# Fitting a nanobody to a ChsH2 zinc ribbon protein

How can a few loops grip a surface where oily and polar groups lie side by side? This site, largely made of strands, mixes aromatic rings with charged side chains, amides and backbone groups. A binder must cover the nonpolar parts without burying polar atoms that have no partner.

The target is a ChsH2 rubredoxin-like zinc ribbon domain-containing protein from Nitrosopumilaceae, possibly just one domain of it. Every structure and every effect on binding here is computed, not measured.

Target sequence: MNFESELKKGIFMISECTHCNETVWPPSEYCNRCFKEVSWGKSPSEGKIMEFSRQNKNYFCLVEIKKGVRIIGSISSGTPNIGQNIRLDRCGIKDGNYFFEMSLI

Starting nanobody: QVQLAESGGGLVQPGGSLRLSCSASGGTSGLIIMGWYRQAPGKQRELVASILWADPSDTNYADSVKGRFTISRDNVEKRVYLEMNNLKPEDTAVYYCNAWSVFGKYWGQGTQVTVSS

Structure prediction before any mutation:
């Protein structure tokens, strides 16, 4: 079981080192500090907007899900603001590309 | 982690042309947006051009470069280009490749473009 295989199922998994218990981000099967195995857990479903950008009609948000884990994904509607909370609605792989879709709360 | 490498900078006379290239490697399955920023001495880094990875026809340009610069991507390789034509002294800057990925933002080391007689 790895990050990509779970992401294909629409499941966002986060890795933590089994030795030092630090979050490993970006996801990896090993801790780059300890070289020990990681354990996998489901991500929290909410996060806070740290930054956003607009590409024509689409907004993309940099979101802190938990300490040490930040993702970038798209929002479905509305205008984002820094500090605003989001809910992770969907994630997966489309045409070989990872994606996160989120909504403003 | 995504690693970005720029190339193609140099010294050119006003009215000349340059083509910048940026290759992306490592964890590139998460690419969302790639683009070019520039920073002249004493100025803030500014967006020059950006391209949506999933739809390369979705591009943005700074007003100062519209009609002169073209951003594009390779359909097979993880690479973007900035074709710069009719270069002016005010285009002199360090040009940085930038990527927005599902895992975060990434920057290249920069490549110097100098437009001078």
């Amino acid at each position: 079981m790895n990050f990509e295989s779970e992401l294909k199922k629409g499941i966002f998994m986060i890795s933590e080192c089994t030795h030092c218990n630090e979050t490993v981000w970006p996801p990896s099967e090993y801790c780059n500090r300890c070289f020990k195995e990681v354990s996998w857990g489901k991500s929290p479903s909410e996060g806070k907007i740290m930054e956003f950008s607009r590409q024509n009609k689409n907004y993309f948000c940099l979101v802190e899900i938990k300490k040490g884990v930040r993702i970038i994904g798209s929002i479905s509607s509305g205008t984002p603001n820094i500090g605003q909370n989001i809910r992770l609605d969907r994630c997966g792989i489309k045409d070989g590309n990872y994606f996160f879709e989120m909504s403003l709360i | 982690q995504v690693q970005l490498a720029e190339s193609g900078g140099g010294l050119v006379q006003p009215g000349g042309s340059l083509r910048l290239s940026c290759s992306a490697s490592g964890g590139t399955s998460g690419l969302i947006i790639m683009g070019w920023y520039r920073q002249a001495p004493g100025k803030q880094r500014e967006l020059v051009a950006s391209i949506l990875w999933a739809d390369p026809s979705d591009t943005n340009y700074a007003d100062s470069v519209k009609g002169r610069f073209t951003i594009s991507r390779d359909n097979v390789e993880k690479r973007v280009y900035l074709e710069m034509n009719n270069l002016k002294p005010e285009d002199t800057a360090v040009y940085y490749c930038n990527a927005w990925s599902v895992f975060g933002k990434y920057w290249g080391q920069g490549t110097q473009v100098t437009v001078s007689s």

Numbering runs sequentially along each chain, not by an antibody scheme. All mutations are in the binder, and each mutant is made from and compared with the baseline, the best design so far.

## 1. Positions 30 and 50

Is the mutant with G to S at position 30 and S to R at position 50 a stronger predicted binder than the starting design?

Yes, stronger, and it becomes the baseline. In CDR2, S50 hydrogen-bonds only to target Q55, while the longer R50 also reaches target S53 and the backbone of R54. In CDR1, S30 rests against target Y98, which glycine only grazes, and binder S29 gains a hydrogen bond to the target G96 backbone. Either mutation could explain the gain, which comes despite binder W100 losing contact with target E51.

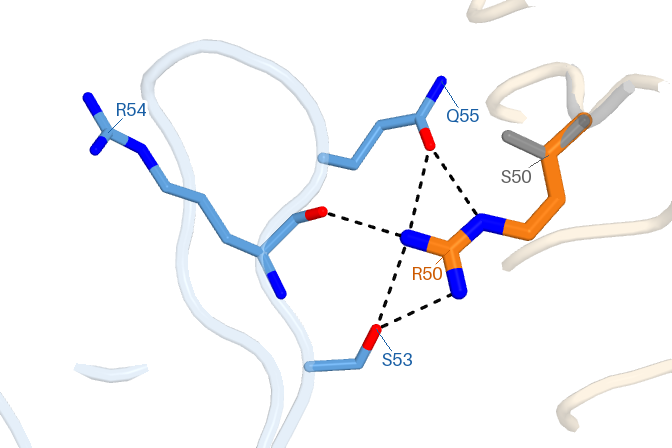
S to R at position 50 beside target S53, R54 and Q55, with the old side chain gray, the new one orange and target residues blue. Dashes in these pictures mark polar contacts in a single prediction; some don't hold up in repeat predictions, and the text doesn't count them.

## 2. Positions 53 and 58

What do W to Y at position 53 and D to S at position 58 do to predicted binding?

They impair it greatly. CDR2 position 53 only brushes target N97 with either ring. D58 hydrogen-bonds to target Q55 and N56, whereas serine keeps just its backbone bond to Q55. Losing a carboxylate well suited to these amides is the likelier cause.

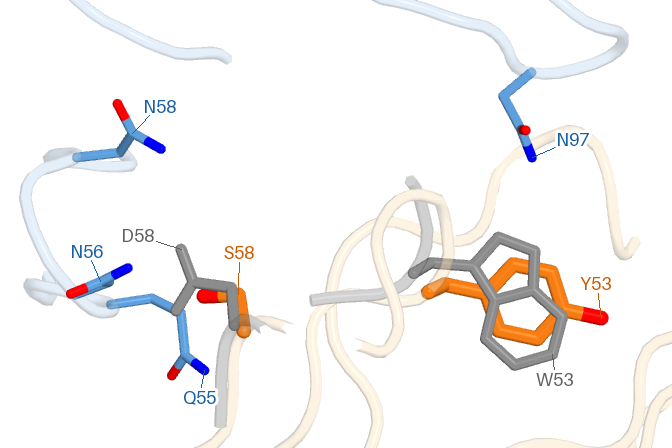
The mutations at positions 53 and 58, with target Q55, N56, N58 and N97.

## 3. Positions 50 and 102

If I introduce R to S at position 50 and V to R at position 102, what happens to predicted binding?

It decreases sharply, and the mutant cannot be placed reliably on the target. In the baseline, V102 of CDR3 pairs its backbone with target I72 and nestles against Y98 and F100. A long, charged arginine probably fits that nonpolar spot badly, though the mutant also gives up R50.

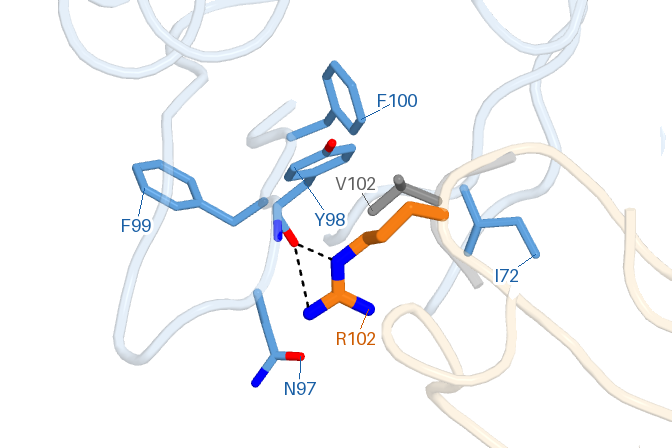
V to R at position 102, with target I72, N97, Y98, F99 and F100.

## 4. Positions 53 and 58

After W to T at position 53 and D to T at position 58, is binding expected to go down?

Yes, a long way. T53, like tryptophan, hardly meets target N97. T58 touches target Q55 and N56 without aspartate's hydrogen bonds, and binder T59 loses its backbone bond to N56. A hydroxyl seems a poor substitute for the carboxylate, although position 53 again changes too.

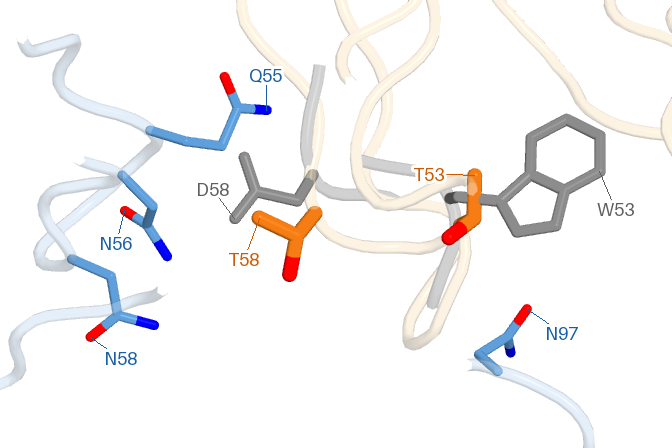
Threonines introduced at positions 53 and 58, with target Q55, N56, N58 and N97.

## 5. Positions 32 and 52

So if I make I to V at position 32 and L to Q at position 52, does predicted binding fall?

Yes, it drops. I32 in CDR1 spans target F60 and I72, but the shorter valine reaches only F60. Polar Q52 largely gives up leucine's contact with that same ring. New contacts with target Q55 from binder I33, D58 and N60 apparently cannot repay the lost nonpolar cover.

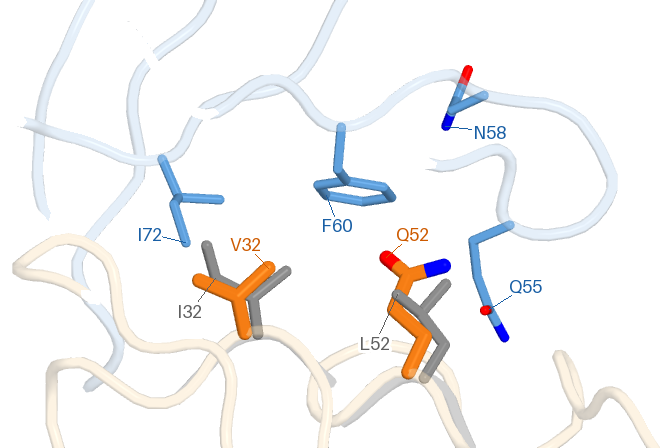
The mutations at positions 32 and 52, with target Q55, N58, F60 and I72.

## 6. Positions 101 and 104

Is a mutant with S to I at position 101 and G to W at position 104 predicted to outbind the baseline?

No, it is far weaker, with no trustworthy modelled arrangement. The original CDR3 residues are small and only skim target I72. Bulky replacements may crowd the interface or distort the loop.

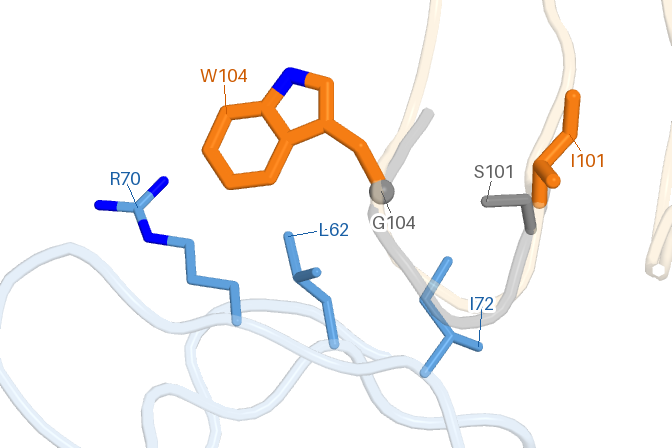
The mutations at positions 101 and 104, with target L62, R70 and I72.

## 7. Positions 53 and 105

How do W to V at position 53 and K to R at position 105 affect predicted binding?

They impair it. R105 in CDR3 keeps lysine's salt bridge to target E51, and position 53 stays in marginal contact with target N97. The contacts do not explain this loss.

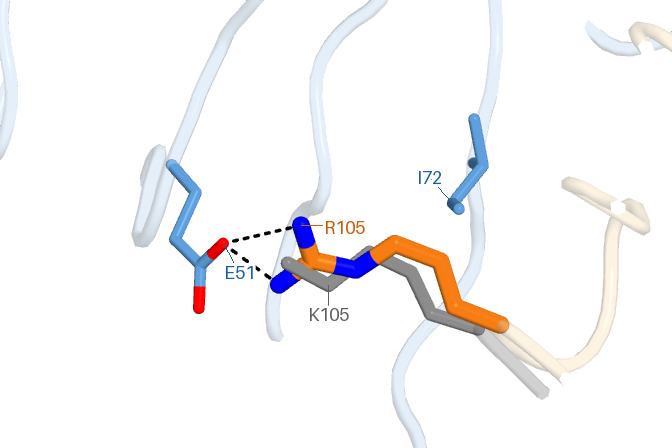
K to R at position 105, with target E51 and I72.

## 8. Positions 29 and 50

What should I expect from S to P at position 29 with R to S at position 50?

Predicted binding decreases. Proline, which lacks both a hydroxyl and a backbone NH, still touches target Y98 but loses serine's hydrogen bonds to the G96 and Y98 backbones. S50 holds target Q55 but not S53 or R54. Both losses plausibly matter.

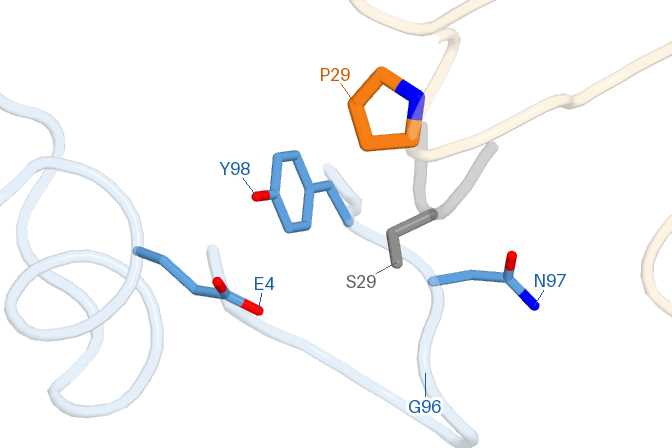
S to P at position 29, with target E4, G96, N97 and Y98.

## 9. Positions 51 and 104

After I to R at position 51 and G to F at position 104, does modelled binding go down?

Yes, steeply. CDR2 position 51 stays at the fringe of target Q55, and binder T59 loses its backbone bond to target N56. F104 even gains contact with target P26, so the cost may lie within the binder: a charge at a normally inward-facing position, or a loop deprived of its glycine.

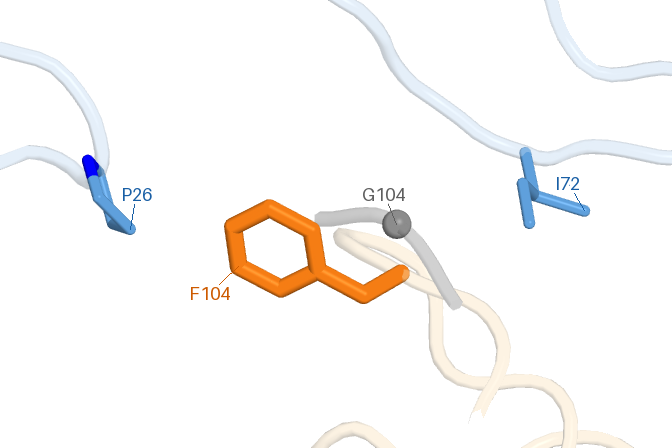
G to F at position 104, with target P26 and I72.

## 10. Positions 29 and 103

So with S to L at position 29 and F to E at position 103, does predicted binding fall?

Yes, it drops heavily, and the complex cannot be modelled with confidence. In the baseline, F103 of CDR3 sits among target F3, W25, P26, P27 and Y98. Burying a carboxylate among these rings would probably be costly, and L29 also lacks serine's hydroxyl.

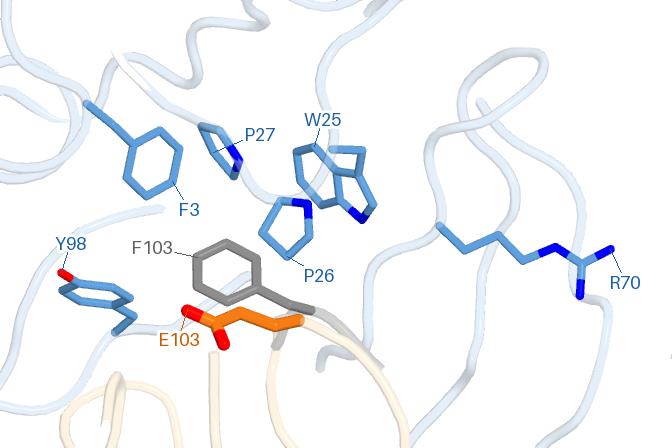
F to E at position 103, with the mutant laid onto the earlier design's pose beside target F3, W25, P26, P27, R70 and Y98.

## 11. Positions 52 and 59

Do L to M at position 52 and T to I at position 59 make a stronger predicted binder?

No, a roughly equivalent one, so the baseline stays. Methionine preserves leucine's contact with target F60 and also touches Q55. I59 in CDR2 loses threonine's backbone bond to target N56. Either the effects are small or they cancel.

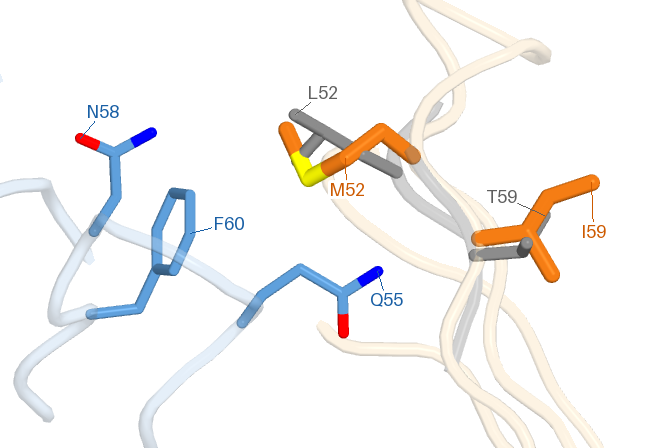
The mutations at positions 52 and 59, with target Q55, N58 and F60.

## 12. Positions 58 and 59

What do D to R at position 58 and T to L at position 59 mean for predicted binding?

They impair it severely, leaving the binder's placement uncertain. Arginine puts a long positive side chain where aspartate bonds to target Q55 and N56. Since the previous mutant tolerates a nonpolar residue at position 59, position 58 is the main suspect.

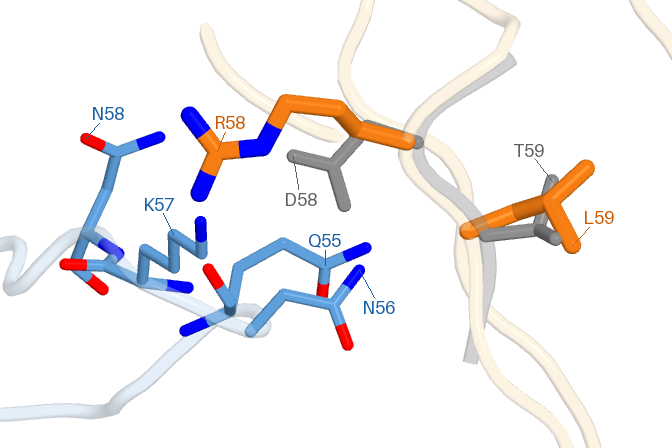
The mutations at positions 58 and 59, with the mutant laid onto the earlier design's pose beside target Q55, N56, K57 and N58.

## 13. Positions 33 and 51

If I introduce I to L at position 33 and I to F at position 51, what happens to predicted binding?

It increases, and this mutant becomes the baseline. L33 in CDR1 keeps isoleucine's contact with target F60 and adds Q55. Binder W100 regains target E51, while binder T59 loses its backbone bond to target N56. F51 remains almost clear of the target, so any help from it is probably indirect. Neither mutation can be credited alone.

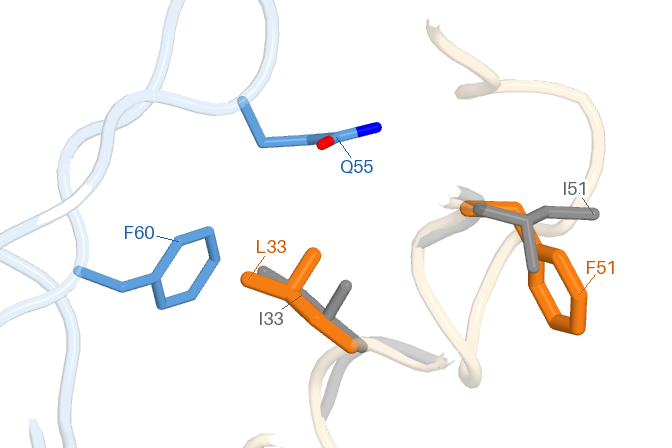
The mutations at positions 33 and 51, with target Q55 and F60.

## 14. Positions 29 and 101

After S to P at position 29 and S to G at position 101, is binding expected to go down?

Yes, it goes down. P29 loses serine's hydrogen bonds and all steady target contact, while G101, like serine, only skims target I72. Binder S30 picks up target N97 and the Y98 backbone, and binder F103 trades target P26 for F100. This rearrangement apparently cannot replace S29, though glycine may also loosen CDR3.

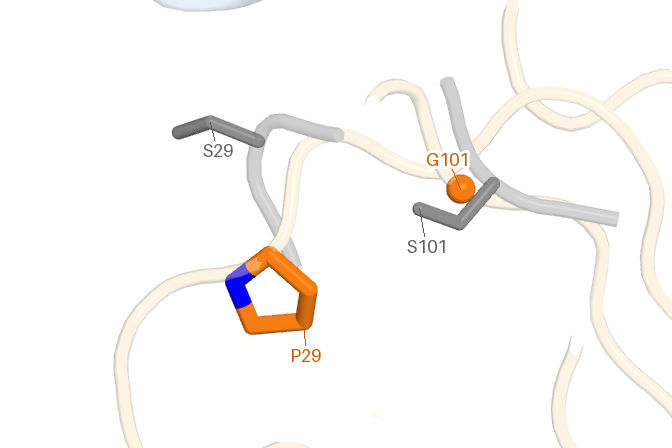
The mutations at positions 29 and 101, with the old binder laid onto the new pose and no target residue near enough to draw.

## 15. Positions 30 and 33

So if I make S to D at position 30 and L to F at position 33, does predicted binding fall?

Yes, it drops. D30 still meets target Y98, and F33 still meets target Q55 and F60. Despite new contacts from binder T28 and N60, binder W100 loses target E51 and F52, and binder R50 loses its backbone bond to Q55. The larger ring may displace its neighbors, or the new charge may suit target Y98 poorly.

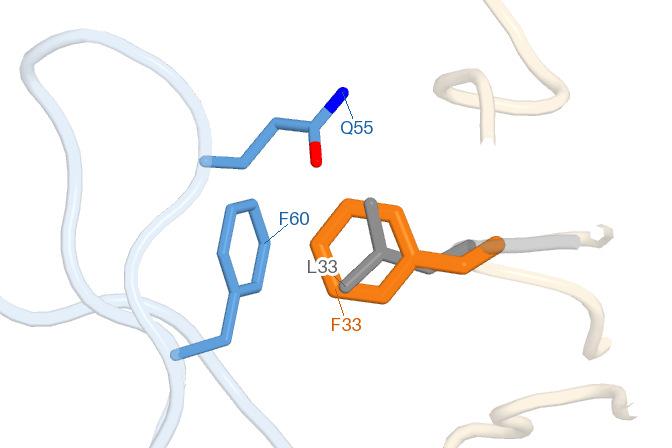
L to F at position 33, with target Q55 and F60.

## 16. Positions 29 and 104

Is the mutant with S to F at position 29 and G to L at position 104 a stronger predicted binder?

No, much weaker. F29 keeps its backbone pairing with target Y98 but loses the bond to G96. L104 only grazes target I72, and binder W100 loses target E51. Every mutant that replaces G104 fares far worse, suggesting that the loop needs glycine, although each carries another mutation.

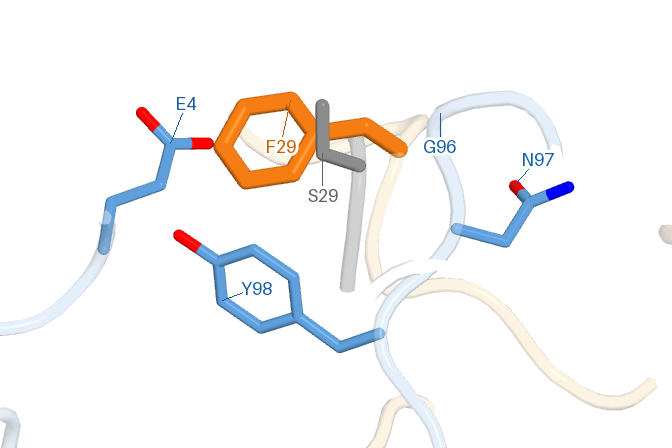
S to F at position 29, with target E4, G96, N97 and Y98.

## What does this target want from a binder?

The best design is mutant 13, predicted to bind far better than the start. It carries G to S at position 30, I to L at position 33, S to R at position 50 and I to F at position 51.

Its sequence: QVQLAESGGGLVQPGGSLRLSCSASGGTSSLILMGWYRQAPGKQRELVARFLWADPSDTNYADSVKGRFTISRDNVEKRVYLEMNNLKPEDTAVYYCNAWSVFGKYWGQGTQVTVSS

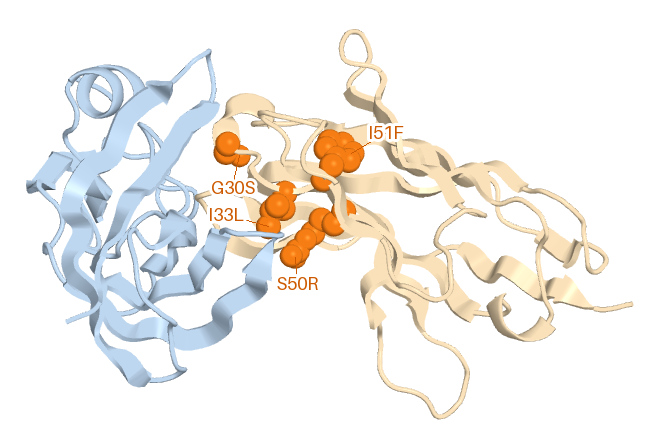
The whole final complex, with the target pale blue, the binder pale orange and side chains that differ from the start as orange spheres.

The predictions favor a nonpolar center. Binder I32, L33, L52 and W100 cover target F60, with methionine apparently acceptable at position 52. Binder V102 pairs its backbone with target I72, and aromatic F103 fills the ring-lined patch around target W25 and Y98.

Around that center, they favor specific polar partners: binder S29 and S30 by target G96 and Y98, R50 along target S53 to Q55, D58 at target Q55 and N56, and K105 opposite target E51.

They disfavor charges at binder positions 51, 102 and 103, bulk in place of G104, proline or large nonpolar residues at position 29, and replacing D58. Because the mutations all come in pairs, each single-position preference remains an inference.